# Mutations in a minibinder modelled against Verticillium phosphoacetylglucosamine mutase

The target was phosphoacetylglucosamine mutase from Verticillium, possibly a single domain of it.

Target sequence: MDAKFLAASQKHPIVEGHTFKYGTAGFRMNSDLLDGVTFRVGLLAGLRSRKLGATIGVMVTASHNPAEDNGVKVVDPQGDMLEQDWEAHATQLVNSKSHEALLETYKELAAKLKIDLSATGRVVFGRDTRPSGHKLAIALADSLDATDIQSVDSVALTFAVVEIARENKSRWFKVHVGHDSQGRLGAR

Starting binder sequence: MEIIDEKNFNKMSEEDKEIYRELNEKSEKVLELFFKRGDFDAVDIFVKAIREKDLEKAYEEIGYGDDEDEKEILKDLYYFVRKKILGE

Predicted complex (target, then binder):
Amino acid sequence: MDAKFLAASQKHPIVEGHTFKYGTAGFRMNSDLLDGVTFRVGLLAGLRSRKLGATIGVMVTASHNPAEDNGVKVVDPQGDMLEQDWEAHATQLVNSKSHEALLETYKELAAKLKIDLSATGRVVFGRDTRPSGHKLAIALADSLDATDIQSVDSVALTFAVVEIARENKSRWFKVHVGHDSQGRLGAR
Amino acid sequence: MEIIDEKNFNKMSEEDKEIYRELNEKSEKVLELFFKRGDFDAVDIFVKAIREKDLEKAYEEIGYGDDEDEKEILKDLYYFVRKKILGE
Repeated sequence: MDAKFLAASQKHPIVEGHTFKYGTAGFRMNSDLLDGVTFRVGLLAGLRSRKLGATIGVMVTASHNPAEDNGVKVVDPQGDMLEQDWEAHATQLVNSKSHEALLETYKELAAKLKIDLSATGRVVFGRDTRPSGHKLAIALADSLDATDIQSVDSVALTFAVVEIARENKSRWFKVHVGHDSQGRLGAR
Repeated sequence: MEIIDEKNFNKMSEEDKEIYRELNEKSEKVLELFFKRGDFDAVDIFVKAIREKDLEKAYEEIGYGDDEDEKEILKDLYYFVRKKILGE
């Protein structure tokens, strides 16, 4: 775990010179700051899933914010907000000052909260079509893979709808979906 | 999955850009509803309902009984897709 954790964390560094706080809407900021934040939210979601023995949701969206912003928010079972103690744990993980301090904090939280790190866990992502959404989904997947949590990327509904339009060869598909030089999208 | 990139979006007419923006707005409302309810696997169910032309099956499988406001959110996206995207 330790070497895999550190290797994954190093792919998603926190931006220096910032202090982050998990609020009512989770973390929301310019998406250039979110890569390391999102990785660490994935670590928290995995711990929460193991603790509760349940699927945890993570929303990657920033409704009403400019396109260059995004956000990441943990969703408990039945859609409940994350409880306040766990908001503090999210904040602590995200503000860890090194990859090694992050790993130490992660282990300390698991021990303190009596979380069995061998227990199964499952996290499902919900995201929109913001350009940064794909990159942040990778950060989430990397954190969950490094900690042996099952991850499911719920591709944005918009993308699923465009895929349906392509399948049905609708007029809208021909106008609005790019195609490769071979006249087809996603050579099958 | 690459569907519509920035270059393709920028080539669209203003009317078509508005259709895409409205699709995104309605899709986000549906996604937020699913996560607000803890229905984390509902995206696949709803996509299948669009593909199979069966909104009522989506209501049944996800468990939207008599909550008219929630059913209206799904219905709004479903019929937008049928009419504006699929041309029905």

All structures and effects described here were predicted by computer, and binding was never measured.

(1) M1I changed the binder's first residue, a loop methionine that only grazed target Phe159. Computed binding went up, and the variant became the baseline. Ile1 packed against target Val155, although binder Asp16 lost its contacts with target His176. The shorter, branched side chain may have settled more readily on this nonpolar surface.

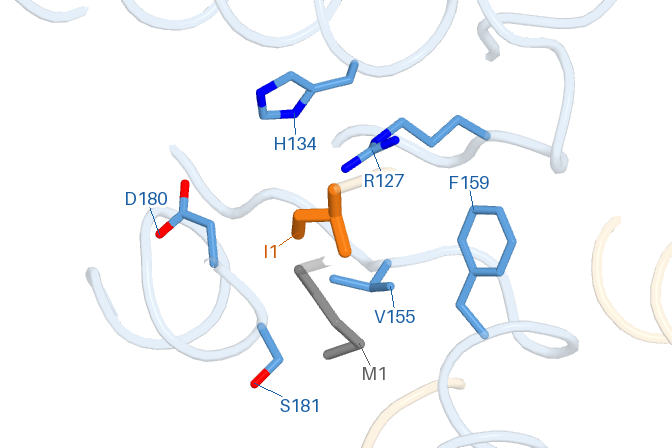
M1I near target Val155 and Phe159, with the old side chain gray, the new one orange and target residues blue. Only one of the repeated predictions is pictured each time, with dashes for its possible hydrogen bonds; only those that persist from model to model count as bonds in the text.

(2) L31M replaced a helix 2 leucine that lay against target Met59, Gly126 and Arg127. The mutation was predicted to strengthen binding and was carried forward. Met31 kept the contacts with Met59 and Gly126, while binder Phe46 and Leu77 gained packing on target Leu157 and binder Val43 lost it. Flexible, unbranched methionine perhaps let the helices reseat around that leucine.

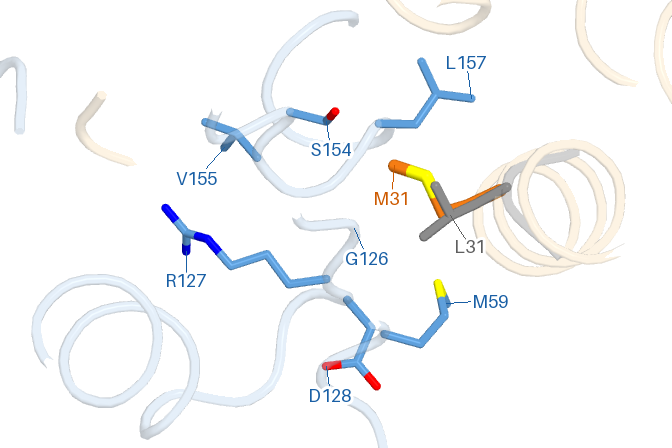
L31M among target Met59, Gly126, Arg127 and Leu157.

(3) L77A and L86A shortened two helix 5 leucines, the first touching target Leu157 and the second target Ile164, Ala165 and Asn168. Computed binding fell steeply, so neither was kept. Ala77 had no stable target contact, Ala86 barely reached Ile164 and Asn168, and helix 2 lost contacts with target Thr158. Reduced hydrophobic burial was the likely cause, though the two mutations were not separated.

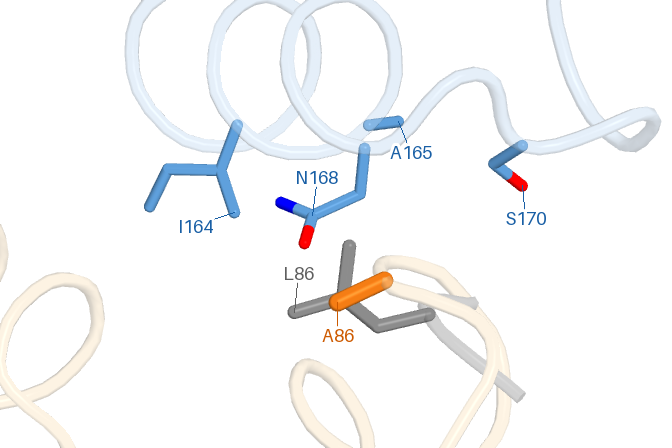
L86A beside target Ile164, Ala165 and Asn168.

(4) I1R and I3Y replaced two N-terminal isoleucines, both then packed on target Phe159. The pair was predicted to weaken binding and was dropped. In a shifted pose, both new residues met target His134, and Arg1 formed a salt bridge with target Asp153. These contacts apparently did not repay the loss of aliphatic packing on Phe159.

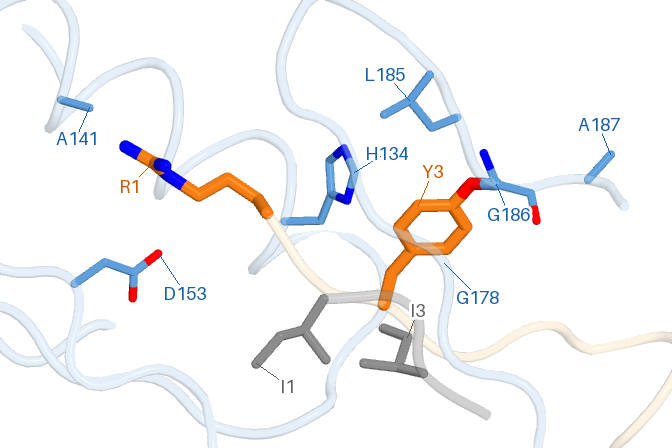
I1R and I3Y near target His134 and Asp153, with the old binder laid onto the new pose.

(5) N8L altered a helix 1 asparagine that brushed target His176, and I19F a helix 2 isoleucine resting on target Trp172. Computed binding went down sharply, leaving the baseline in place. The variant could not be positioned on the target with confidence, so no contacts were available to explain the loss or assign it to either mutation.

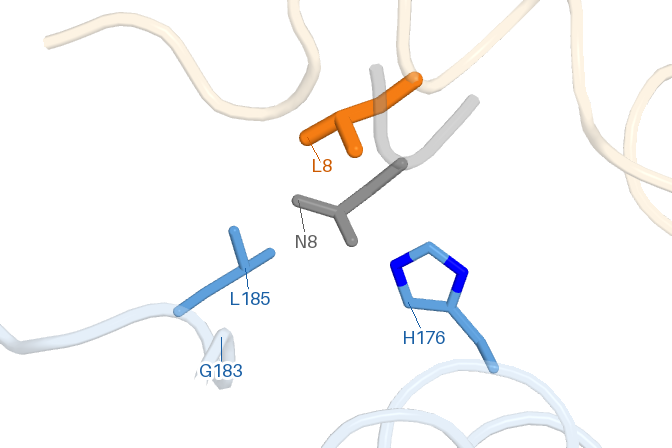
N8L near target His176, with the variant laid onto the earlier design's pose.

(6) V30A trimmed a helix 2 valine that packed on target Leu157. Predicted binding was essentially unchanged, and valine was retained. Ala30 made only marginal contact with Leu157, while binder Ile1 gained packing on target Glu163. With several other binder residues around Leu157, this valine was probably dispensable.

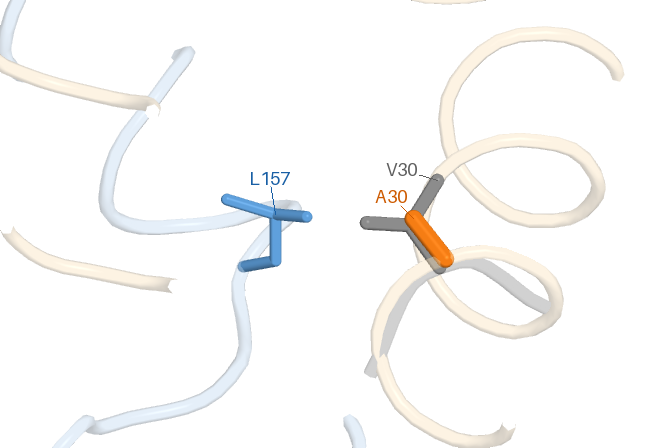
V30A next to target Leu157.

(7) E2H exchanged a glutamate in the N-terminal loop that had no lasting target contact. Computed binding went down, and the mutation was set aside. His2 hydrogen-bonded to target Glu163 through both backbone and side chain, and packed on target Arg166, Phe173 and Leu185. These added contacts did not explain the decline, though accommodating the ring may have carried a cost.

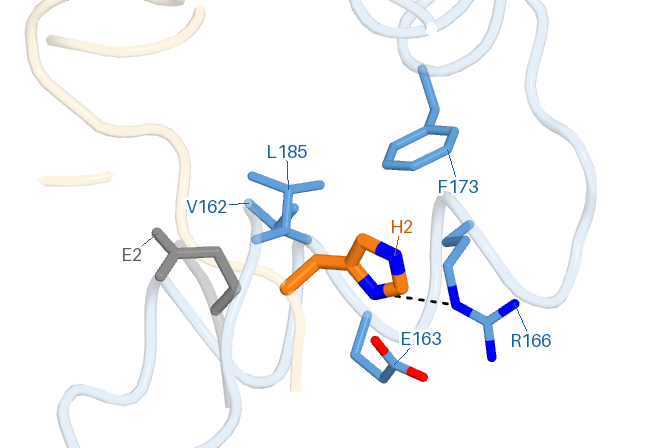
E2H among target Glu163, Arg166, Phe173 and Leu185, with the old binder laid onto the new pose.

(8) E2S changed the same unengaged glutamate, and K36E reversed the charge of a helix 2 lysine that skimmed target Gln78 and Gly79. Together they were predicted to strengthen binding, and both entered the baseline. Ser2 hydrogen-bonded to target Glu163 and Arg166, binder Ile1 gained packing on target Ala160 and Glu163, and Glu36 remained peripheral. A small hydroxyl group plausibly anchored the terminus without crowding it, but serine's contribution was not isolated.

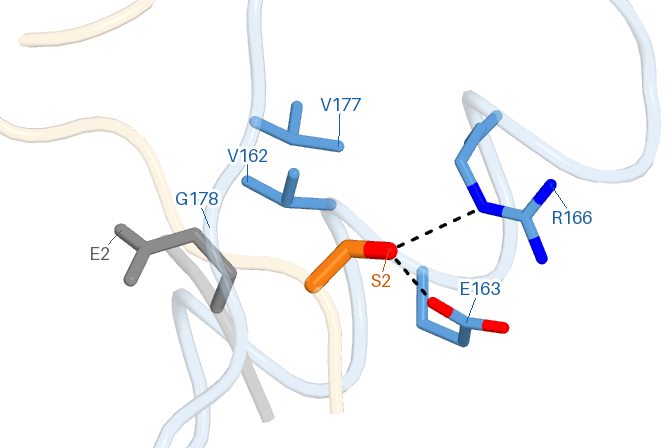
E2S beside target Glu163 and Arg166, with the old binder laid onto the new pose.

(9) V81Y enlarged a helix 5 valine in contact with target Val161. A large drop in computed binding followed, and the baseline stood. Tyr81 still met Val161, reached target Ala165 and hydrogen-bonded to target Asn168. However, binder Ile1 lost its packing on target Ala160 and Glu163 and its backbone hydrogen bond to target Asp180. The ring may have been too bulky to sit against the target helix without disturbing the wider fit.

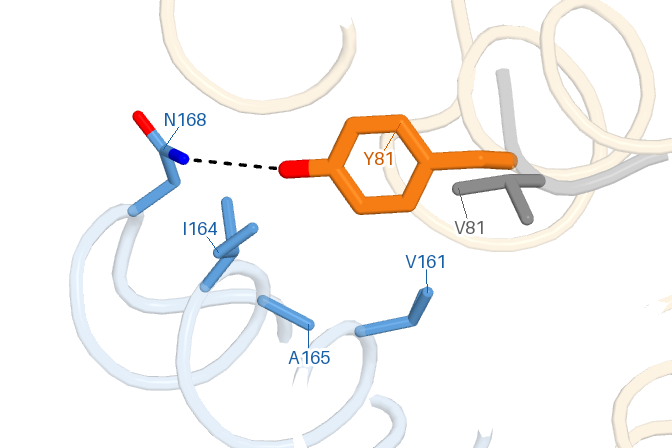
V81Y against target Val161, Ala165 and Asn168.

(10) E32K replaced a helix 2 glutamate hydrogen-bonded to target Ser63, while G65E changed a loop glycine with no steady target contact. Computed binding stayed about level, and neither was adopted. Neither new side chain engaged the target consistently, suggesting that the bond to Ser63 contributed little.

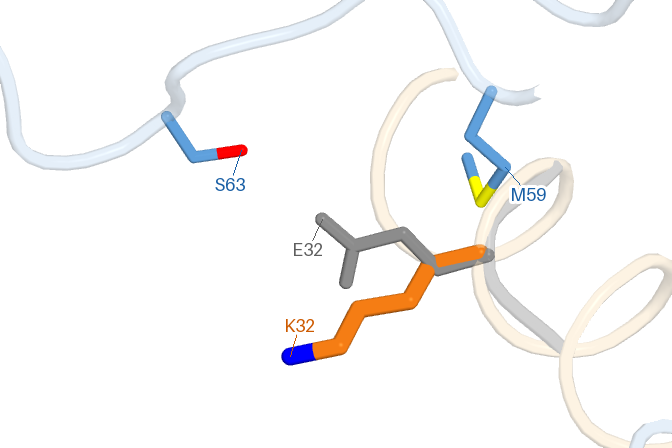
E32K near target Met59 and Ser63.

(11) E32K was then made alone, again replacing the binder's partner for target Ser63. It left predicted binding much the same and was not kept. Lys32 found no regular partner, supporting the view that this hydrogen bond was expendable, perhaps because water could satisfy the serine equally well.

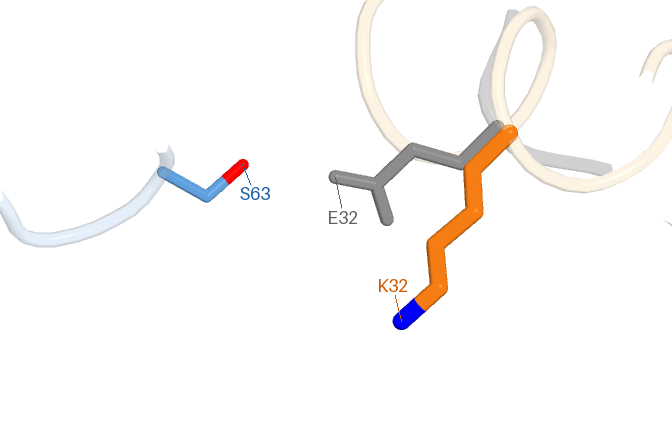
E32K alone, near target Ser63.

(12) S2A removed the hydroxyl from the serine bonded to target Glu163 and Arg166. F40Y added one to a loop phenylalanine nestled among target Thr55, Ile56, Gly57, Val75 and Val124. The combination was predicted to weaken binding greatly and was discarded. Ala2 packed on target Val177 without the former hydrogen bonds, and binder Ile1 lost several contacts. Tyr40 bonded to the backbone of target Asp76 but left Ile56 and Val75. Either a released terminus or a poorer fit in this largely nonpolar pocket could have been responsible.

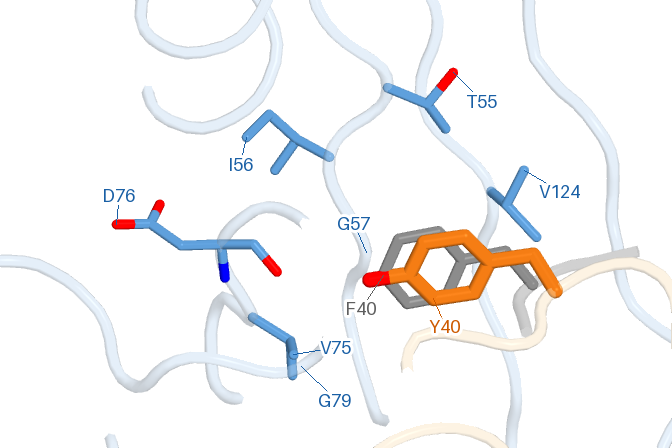
F40Y among target Thr55, Ile56, Val75, Asp76 and Val124.

(13) D16W replaced a helix 2 aspartate that formed a salt bridge with target Arg171. Computed binding was far lower, so aspartate stayed. Trp16 packed on target Trp172 and His176, but the salt bridge was gone, as were the contacts of binder Ile1 with target Ala160, Glu163 and Asp180. Aromatic packing seemed a poor substitute for the charge pair, and the bulk may have dislodged the terminus.

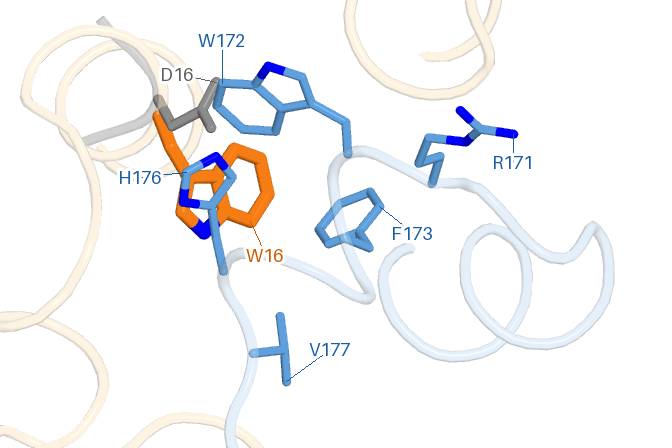
D16W beside target Arg171, Trp172 and His176.

(14) E36Q neutralized the helix 2 glutamate lying loosely against target Gln78 and Gly79. This was predicted to weaken binding, and glutamate was retained. Gln36 was equally peripheral, but binder Leu23 lost packing on target Trp172 and binder Asn24 on target Thr158. Local contacts offered no explanation. The negative charge may have acted at longer range, in which case K36E could have contributed to the gain in variant 8.

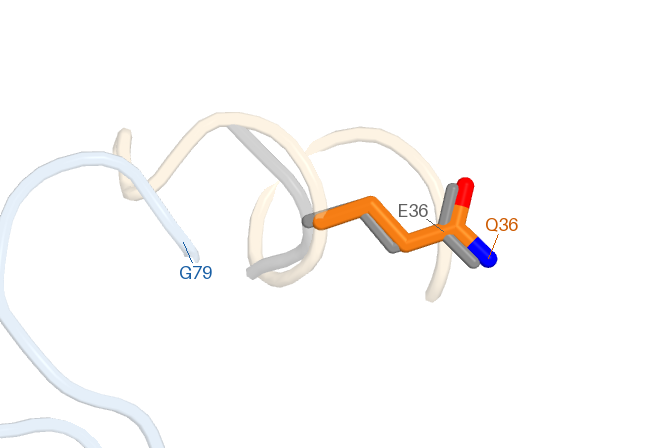
E36Q near target Gly79.

(15) N8M changed the helix 1 asparagine, by now packed on target Val175, and G38T a loop glycine at the fringe of target Gln78 and Gly79. Computed binding dropped heavily, and both were rejected. No reliable pose emerged, leaving the cause uncertain. Threonine may have strained a turn that needed glycine, or position 8 may have disfavored hydrophobic residues, as variant 5 also allowed.

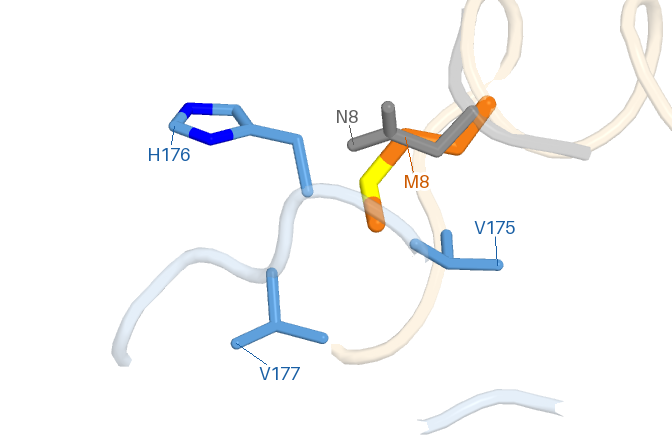
N8M near target Val175, His176 and Val177, with the variant laid onto the earlier design's pose.

(16) I50F put an aromatic ring in place of a helix 3 isoleucine packed on target Ile164. The variant was predicted to weaken binding substantially and was not adopted. Phe50 touched only the same residue, while binder Ile1 lost contacts with target Ala160 and Asp180, and binder Ser2 its bond to target Arg166. As in variant 9, extra bulk against this helix probably disturbed the terminus.

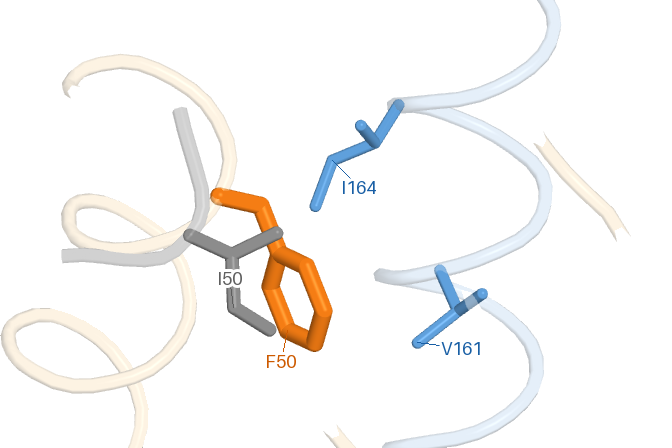
I50F against target Val161 and Ile164.

The best design was variant 8, carrying M1I, E2S, L31M and K36E. Its interface was modelled with confidence, and its computed binding was far stronger than that of the starting binder.

Final binder sequence: ISIIDEKNFNKMSEEDKEIYRELNEKSEKVMELFFERGDFDAVDIFVKAIREKDLEKAYEEIGYGDDEDEKEILKDLYYFVRKKILGE

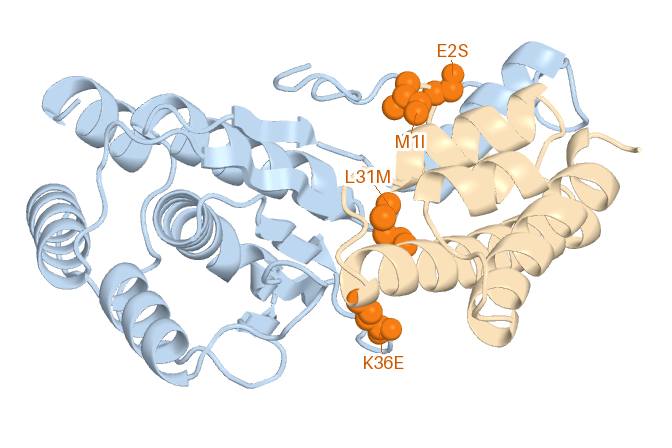
The final complex, with the target pale blue, the binder pale orange and side chains that differ from the start as orange spheres.

Overall, the predictions favored aliphatic side chains at binder Ile50, Leu77, Val81 and Leu86, covering the target helix from Leu157 to Asn168. Beside it, Met31, Phe35 (never varied) and Phe40 covered the target strands around Gly57, Val124 and Gly126. The preferred N-terminus had isoleucines on target Phe159 and a small hydrogen-bonding residue at position 2 facing target Glu163 and Arg166. Acidic residues were favored at position 16, opposite target Arg171, and at position 36, whereas positions 30 and 32 tolerated the changes tried. The predictions argued against shortening both helix 5 leucines and against aromatic rings at positions 16, 50 and 81, each of which loosened the modelled hold of the N-terminus.